# Designing a minibinder against a DUF559 domain-containing protein

The target is a DUF559 domain-containing protein from the Microgenomates group: MRRRLVFNAPPLKNRRKQLRNRATEAERILWSCLKNNKLGYKFIRQYSVEGYVVDFYCPDKRLAVELDGEQHKSNVEYDEYRTKLLNAWGVKVIRFWNQEVKEKLTKVLHQIELTLPALP

The starting binder is a 70-residue minibinder: QKMTELELVLEYIEFRLKNENKPPEEVYEEFKKKFGPDGNAELAYKLFRRPTKKNLKELKREFEEEIKKQ

Computed backbone of the complex, before any changes:
């Protein structure tokens, strides 16, 4: 047993690594679909809006897209407050679970497209 | 055999690249004949109607990398 050296013991460390990898995977997958104006609008990764960093941001539509992991479930009140502040600044926020991006990618993209009007 | 969403989108992109000289609607109809109708494949077709060949090749490479990491 590695109790005294169990800071980041292999089972817990692997679980934390798996959670980080899945979040990074979801971000990479969605970014691959958004970058280079693939949906007709420019998106910026990790954009700062009034001191809050959003995962993806479309300046022309003032649209923030946020990806949430299991850790997000324990911070619901903070995320609601954050969304209200962003809305007060005229930023629309839509959210998806990391699992949704991997398992329901086309539906995620469709919902994003519905918030973007037809190409100019 | 059920493909994941990522695999399905990749199959469609690869099919588009092999048929780049045809209209996207015609390519999608051929895709449906080969892989069967699928609502998610139809959404992928609608979402990626106008990407350049460069964008499709980039997306293919990136999706291949993500699938290998699984």
């Amino acid at each position: 047993m590695r109790r005294r050296l169990v800071f980041n013991a292999p089972p817990l460390k692997n679980r934390r690594k798996q959670l980080r990898n899945r979040a990074t995977e979801a971000e990479r997958i969605l970014w691959s679909c958004l970058k280079n104006n693939k949906l007709g609008y420019k998106f910026i990764r990790q954009y700062s809006v009034e001191g809050y960093v959003v995962d993806f941001y479309c300046p022309d539509k003032r649209l923030a897209v946020e990806l949430d992991g299991e850790q997000h479930k324990s911070n619901v009140e903070y995320d609601e407050y954050r969304t209200k502040l962003l809305n007060a600044w005229g930023v629309k926020v839509i959210r998806f679970w990391n699992q949704e991006v991997k398992e329901k990618l086309t539906k995620v993209l469709h919902q994003i497209e519905l918030t973007l009007p037809a190409l100019p | 055999q059920k493909m994941t969403e990522l695999e399905l989108v990749l199959e469609y992109i690869e099919f588009r690249l092999k048929n780049e000289n045809k209209p996207p609607e015609e390519v999608y109809e051929e895709f449906k004949k080969k892989f069967g109708p699928d609502g998610n494949a139809e959404l992928a077709y609608k979402l990626f109607r106008r990407p350049t060949k460069k964008n499709l090749k980039e997306l293919k490479r990136e999706f291949e990398e993500e699938i290998k990491k699984q």

The target site includes a helical stretch from Glu25 to Cys33, a loop from Lys35 to Leu39, and a largely helical stretch from Glu103 to Glu113. The binder faces it mainly with helices 1, 3 and 4.

All structures and outcomes here come from computation rather than experiment. Each candidate makes substitutions in the working design, the best binder so far, and is compared with it. Substitutions carry forward only where stated.

## Candidate 1

Problem: The L43N/N55Q variant is predicted to bind better than the starting design. Agree or disagree?

Solution: Agree, it is predicted to bind better. In helix 3, Asn43 packs against target Thr106 and His110, as leucine did. In helix 4, Gln55 still touches target Lys38 and adds a hydrogen bond to the backbone of target Asn36, plausibly through its longer reach. Neither substitution is isolated, and both enter the working design.

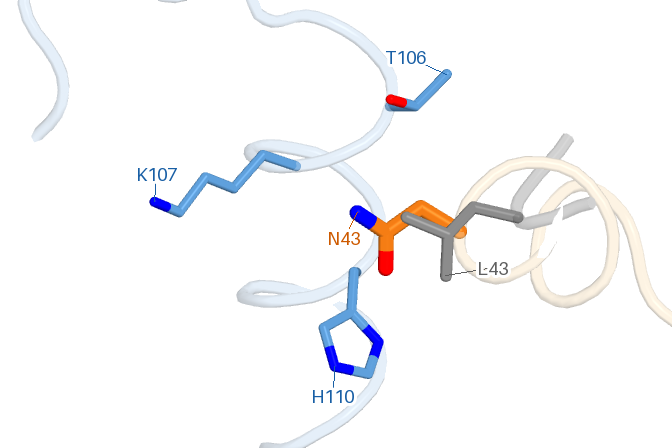
L43N beside target Thr106, Lys107 and His110, with the old side chain gray, the new one orange and target residues blue. In every panel, a dashed line is a polar contact in that particular model; a bond that most other predictions lack is treated as absent in the text.

## Candidate 2

Problem: Is E58T/F63L predicted to strengthen or weaken binding?

Solution: It is predicted to weaken it greatly, and no reliable bound structure emerges. In helix 4, Glu58 hydrogen-bonds to target Asn36 and forms a salt bridge with target Lys38, while Phe63 rests on target Cys33 and Leu105. Threonine lacks the charge and leucine fills less space, so either loss could be responsible.

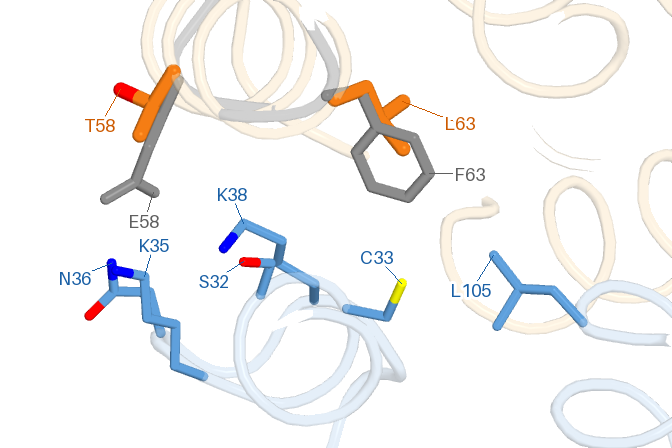
E58T/F63L overlaid on the working design's pose, near target Cys33, Asn36, Lys38 and Leu105.

## Candidate 3

Problem: Is N40D/F48I likely to make the binder stickier in the model?

Solution: No, likely far less sticky, with no trustworthy placement on the target. Both positions lie in helix 3, where Asn40 hydrogen-bonds to target Thr106 and Phe48 contacts target Cys33, Lys38 and Leu39. Aspartate cannot donate a side-chain hydrogen bond, and isoleucine may not cover the surface that a flat ring does.

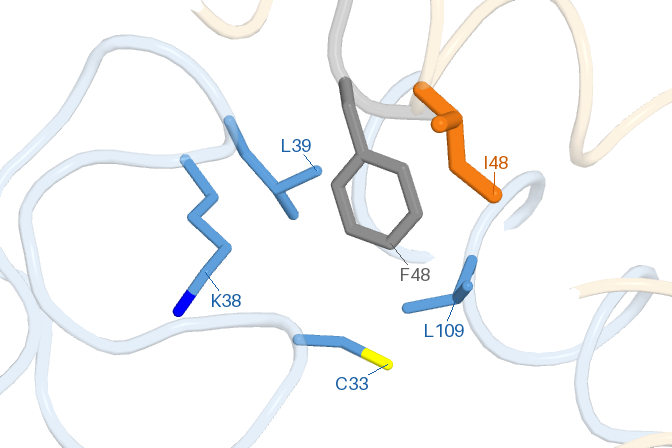
F48I near target Cys33, Lys38, Leu39 and Leu109.

## Candidate 4

Problem: Is predicted binding increased, decreased or unchanged by L6V/F48Y?

Solution: Decreased. Val6 in helix 1 keeps leucine's contact with target Ile29, but Tyr48 holds none of phenylalanine's contacts steadily. The added hydroxyl may suit this mostly nonpolar spot poorly, although the smaller valine could also contribute.

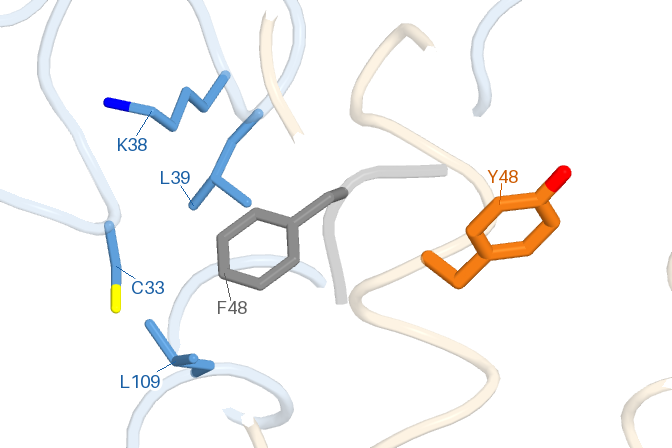
F48Y near target Cys33, Lys38, Leu39 and Leu109.

## Candidate 5

Problem: True or false: K46H/E66D strengthens predicted binding?

Solution: False; predicted binding gets much weaker, and the complex cannot be modelled with confidence. Lys46 in helix 3 only grazes target His110 and Glu113. Glu66 in helix 4 packs against target Arg28 and Ile29 and pairs with the arginine's charge. Aspartate's shorter reach is a possible cause, but histidine's share is unknown.

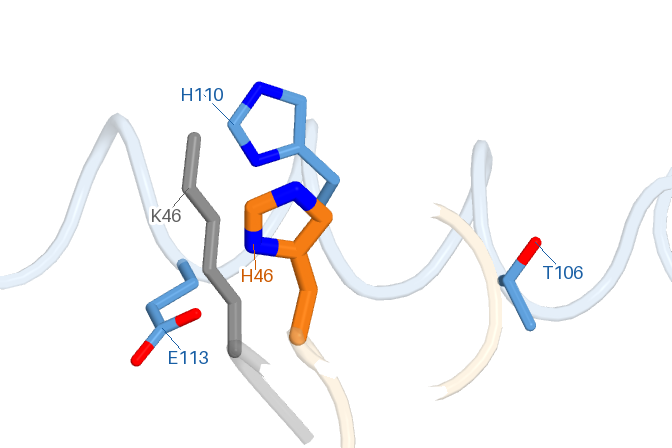
K46H overlaid on the working design's pose, near target Thr106, His110 and Glu113.

## Candidate 6

Problem: P51L/E62D gives a better predicted binder than the working design. Agree or disagree?

Solution: Agree, and the predicted gain is large. Pro51, in the loop before helix 4, makes no lasting contact, whereas leucine lies against target Lys38, whose long stem offers nonpolar surface. In helix 4, Asp62 keeps glutamate's salt bridge to target Lys35 and its packing on target Ser32, and adds a hydrogen bond to that serine. Binder Asn43 also gains a hydrogen bond to target Thr106. The credit cannot be divided, and both substitutions join the working design.

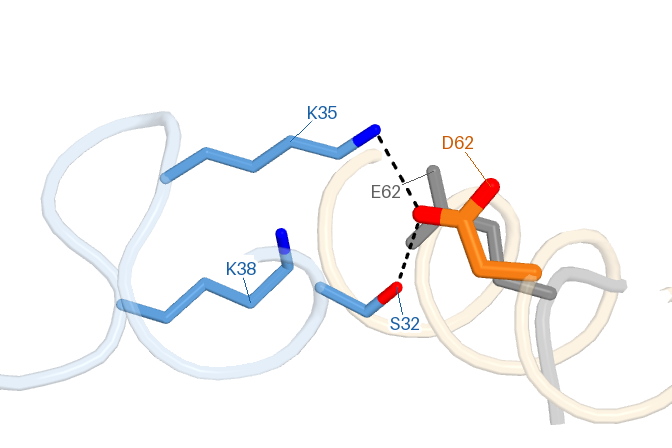
E62D beside target Ser32, Lys35 and Lys38.

## Candidate 7

Problem: Is E5D/K69R predicted to strengthen or weaken binding?

Solution: Neither; predicted binding stays about the same. In helix 1, Asp5 packs less than glutamate but preserves the hydrogen bonds to the backbone of target Leu105 and Thr106 and to the threonine's side chain. Either acid seems able to cap the start of this target helix. Arg69 in helix 4 adds packing on target Arg28, but like lysine places one positive charge near another.

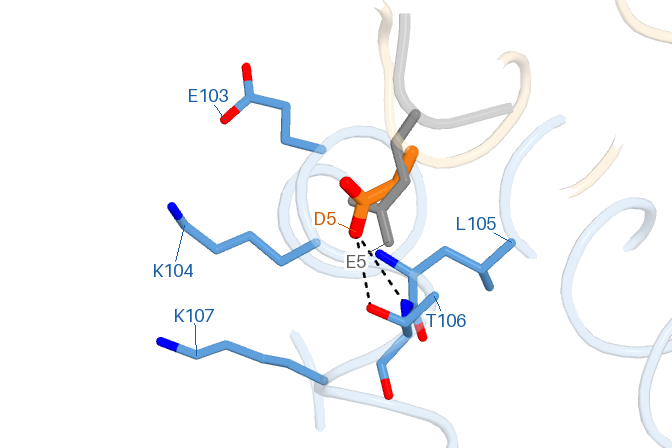
E5D beside target Lys104, Leu105 and Thr106.

## Candidate 8

Problem: Is K46I/L47V likely to make the modelled binder stickier?

Solution: No, likely unchanged. In helix 3, Ile46 touches target His110, where lysine has no stable contact. Val47 keeps leucine's contact with target Leu109 but trades target Thr106 and Glu113 for His110. The gains and losses may roughly cancel.

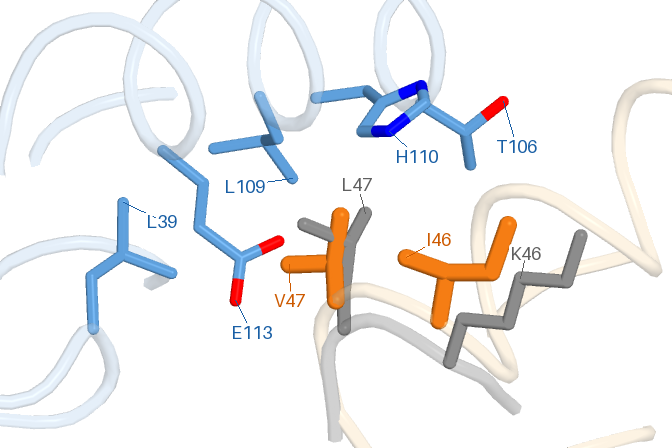
K46I/L47V near target Thr106, Leu109, His110 and Glu113.

## Candidate 9

Problem: How would you classify predicted binding after L51R/Q70H: increased, decreased or unchanged?

Solution: Sharply decreased, with no dependable binding arrangement. Gln70, the binder's last residue, merely brushes target Glu25, while Leu51 rests on target Lys38. Arginine would bring a positive charge to that lysine, making repulsion a reasonable but unproven explanation.

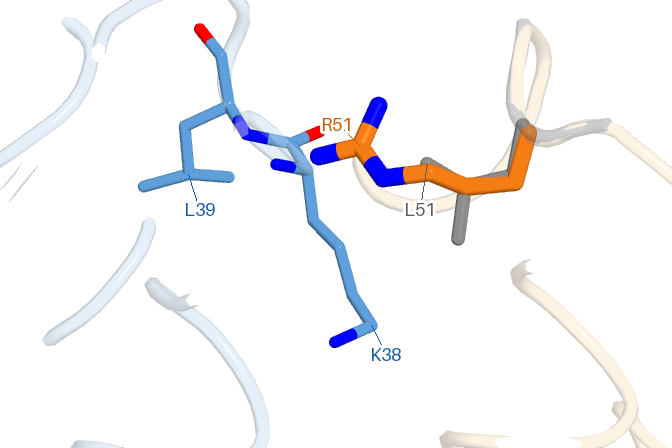
L51R overlaid on the working design's pose, near target Lys38 and Leu39.

## Candidate 10

Problem: True or false: N43F/L51N is expected to strengthen binding?

Solution: False; it is expected to weaken it. Phe43 packs against target Thr106 and His110 but cannot make asparagine's hydrogen bond to the threonine. Asn51 exchanges leucine's packing on target Lys38 for a hydrogen bond to its backbone. Either exchange may cost more than it returns.

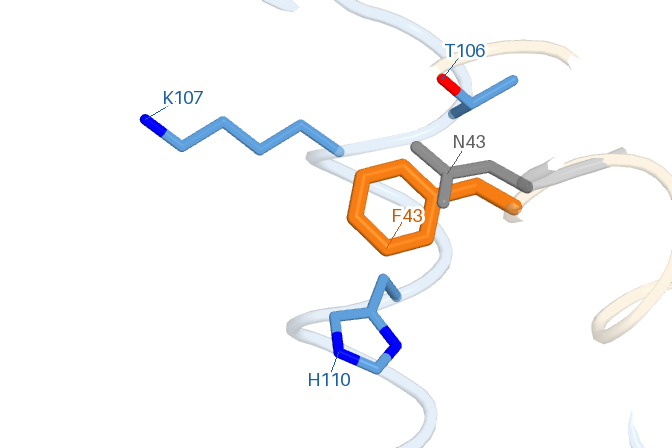
N43F beside target Thr106, Lys107 and His110.

## Candidate 11

Problem: The E5Y/L47Q variant is predicted to outdo the working design. Agree or disagree?

Solution: Disagree; it is predicted to bind far worse. Tyr5 still hydrogen-bonds to target Thr106 but loses the bond to the backbone of target Leu105. Gln47 gains a hydrogen bond to target Glu113, yet puts a polar group against target Leu109. Binder Asn40 and Asn43 both lose their bonds to target Thr106, suggesting a wider disturbance around that helix.

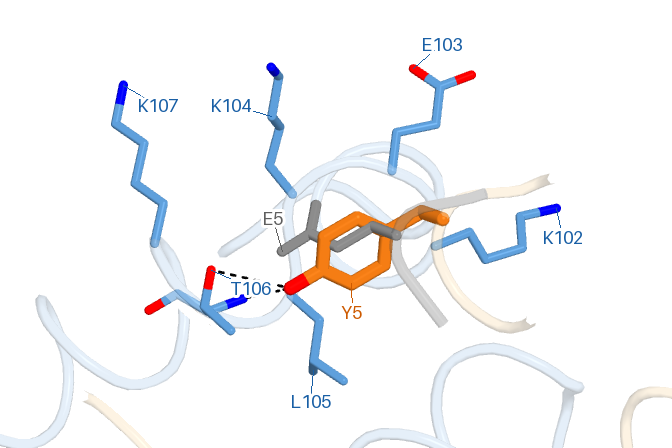
E5Y near target Glu103, Lys104, Leu105 and Thr106.

## Candidate 12

Problem: Should N40D/K69Y strengthen or weaken predicted binding?

Solution: Neither; it stays about level. Asp40 loses asparagine's hydrogen bond and scarcely reaches target Thr106. Tyr69 removes the like charge near target Arg28 without making a steady contact, and binder Glu5 gains a bond to the backbone of target Lys104. N40D is tolerated here, which points tentatively to F48I as the trouble in candidate 3.

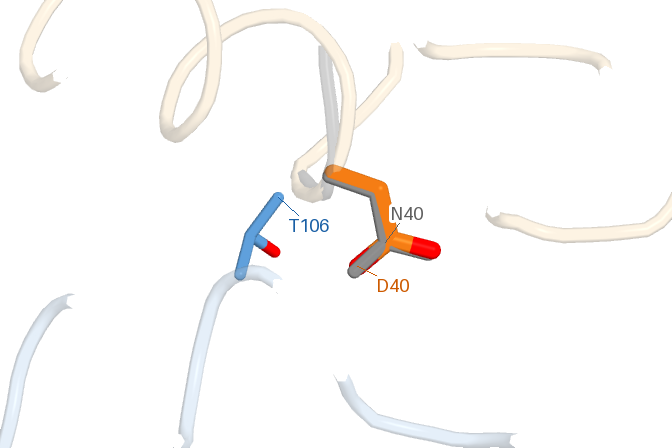
N40D beside target Thr106.

## Candidate 13

Problem: Is Q55H/D62Y predicted to make the binder stickier?

Solution: No, likely much less sticky, and the model finds no convincing complex. Gln55 hydrogen-bonds to the backbone of target Asn36, and Asp62 engages target Ser32 and Lys35. Histidine may miss that backbone, while tyrosine adds bulk and removes the charge needed for the salt bridge.

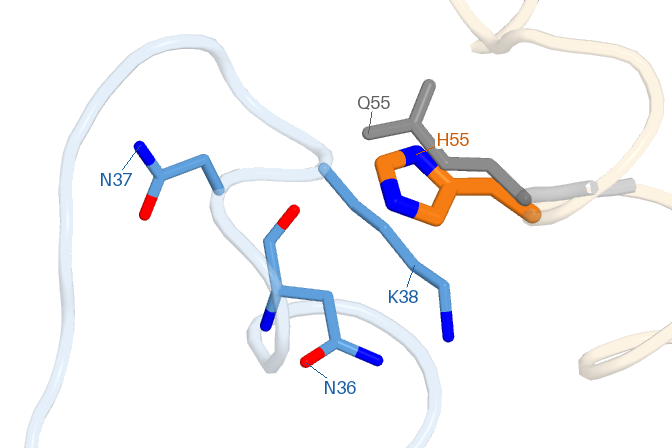
Q55H near target Asn36, Asn37 and Lys38.

## Candidate 14

Problem: Does E5D/E66D leave predicted binding increased, decreased or unchanged?

Solution: Decreased. Asp5 again preserves glutamate's hydrogen bonds. Asp66 keeps the salt bridge to target Arg28 and the contact with target Ile29, but no longer packs along the arginine. Since E5D is tolerated in candidate 7, the shortening at position 66 is the likelier cause, consistent with candidate 5.

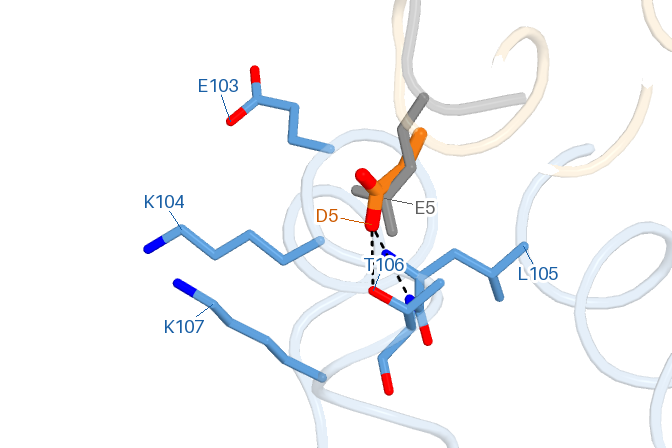
E5D beside target Lys104, Leu105 and Thr106.

## Candidate 15

Problem: True or false: E5D/D62K improves computed binding?

Solution: False; computed binding falls steeply, leaving no credible bound structure. Asp5 can maintain the bonds to target Leu105 and Thr106 in other candidates, so suspicion falls on Lys62. It replaces the acidic partner of target Lys35 with a like charge, probably turning attraction into repulsion.

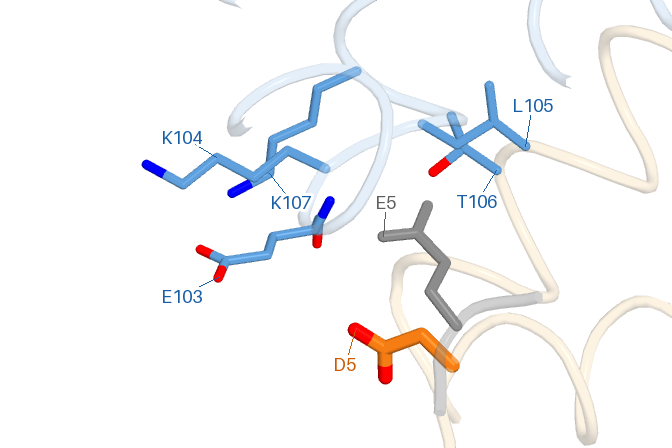
E5D overlaid on the working design's pose, near target Lys104, Leu105 and Thr106.

## Candidate 16

Problem: L59W/K69L makes a better predicted binder than the working design. Agree or disagree?

Solution: Disagree; it is predicted to bind worse. Leu59 in helix 4 sits on target Ser32 and Cys33. Tryptophan leaves the serine and spreads to target Lys38, Leu39 and Leu109, while Leu69 packs on target Arg28 without lysine's charge. However, binder Leu6, Asn43 and Leu51 each lose an interaction, so the large ring may be displacing the binder.

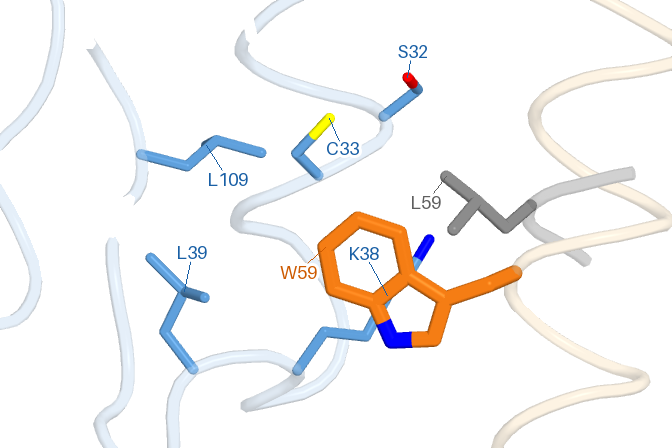
L59W among target Ser32, Cys33, Lys38, Leu39 and Leu109.

## Candidate 17

Problem: Is E5W/Q70A predicted to strengthen or weaken binding?

Solution: It is predicted to weaken it markedly. Ala70 gives up only a faint contact with target Glu25. Trp5 bonds to the backbone of target Lys102 but abandons glutamate's hydrogen bonds to target Leu105 and Thr106. Binder Leu6 and Phe63 also lose packing. As with tyrosine, a bulky ring seems a poor replacement for the capping acid.

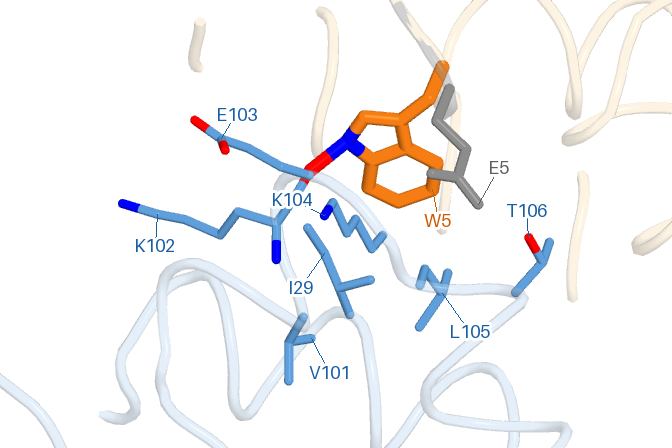
E5W near target Ile29, Lys102, Glu103, Leu105 and Thr106.

## Candidate 18

Problem: Is A44M/L51F likely to make the binder stickier in the model?

Solution: No, likely about as sticky as before. Met44 in helix 3 packs against target Thr106, which alanine hardly reaches. Phe51 keeps leucine's contact with target Lys38 and adds target Leu39. These gains may be offset as binder Leu47 loses some packing and binder Asn43 loses its hydrogen bond.

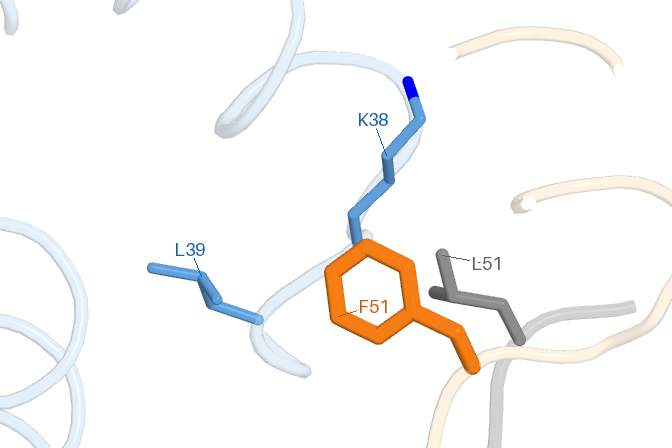
L51F beside target Lys38 and Leu39.

## Candidate 19

Problem: Is the predicted effect of N43Q/L59Y on binding an increase, a decrease or no change?

Solution: A large decrease. Gln43 loses asparagine's hydrogen bond and only skims target Thr106 and His110. Tyr59 bonds to the backbone of target Cys33 and shifts its packing from target Ser32 to Lys38, which binder Leu51 no longer touches. This resembles the effect of tryptophan at position 59, though glutamine may share the responsibility.

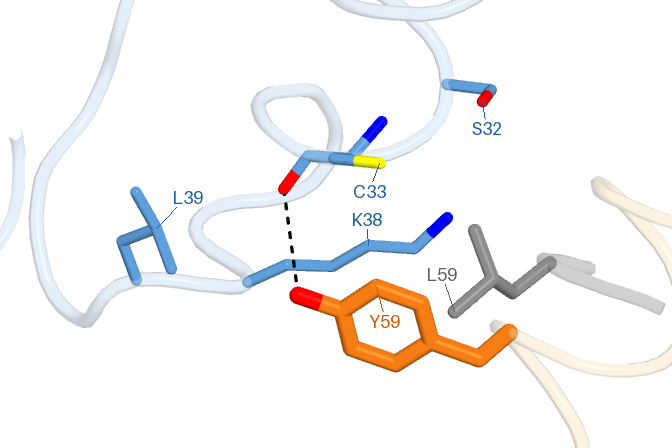
L59Y near target Ser32, Cys33, Lys38 and Leu39.

## The final design

The best design overall is candidate 6, which carries L43N/P51L/N55Q/E62D. It is predicted to bind far better than the starting design, and its interface is modelled with confidence.

Its sequence is: QKMTELELVLEYIEFRLKNENKPPEEVYEEFKKKFGPDGNAENAYKLFRRLTKKQLKELKRDFEEEIKKQ

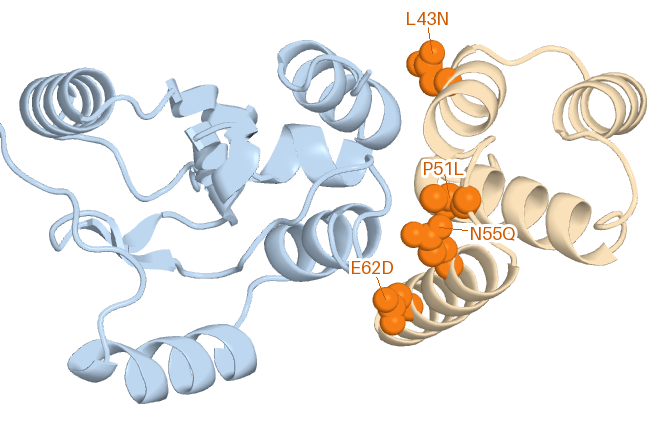
The final complex, with the target pale blue, the binder pale orange and the side chains that differ from the start as orange spheres.

## What this target wants from a binder

Because the substitutions come in pairs, preferences at single positions are inferences. The predictions favor an acid at binder position 5, glutamate or aspartate, to cap the target helix at Leu105 and Thr106. Along helix 4, they favor acids facing the target's positive charges: Glu58 at target Lys38, Asp62 at target Lys35 and Ser32, and the longer Glu66 at target Arg28. Binder Gln55 supplies a hydrogen bond to the target loop's backbone. Binder Asn43 suits target Thr106, although its hydrogen bond can disappear with little predicted cost.

Elsewhere, the predictions favor nonpolar side chains: binder Leu6 at target Ile29, leucine or valine at position 47 against target Leu109, leucine or phenylalanine at position 51 against target Lys38, and binder Leu59 and Phe63 around target Cys33. Binder Phe48 is best kept, even though it has no steady target contact in the final model. Position 69 appears fairly tolerant.

The predictions disfavor positive charges at binder positions 51 and 62, aromatic rings at 5, 59 and 62, and a shorter acid at 66. Added contacts alone are a poor guide, since a larger side chain can touch more of the target while its neighbors lose their hold.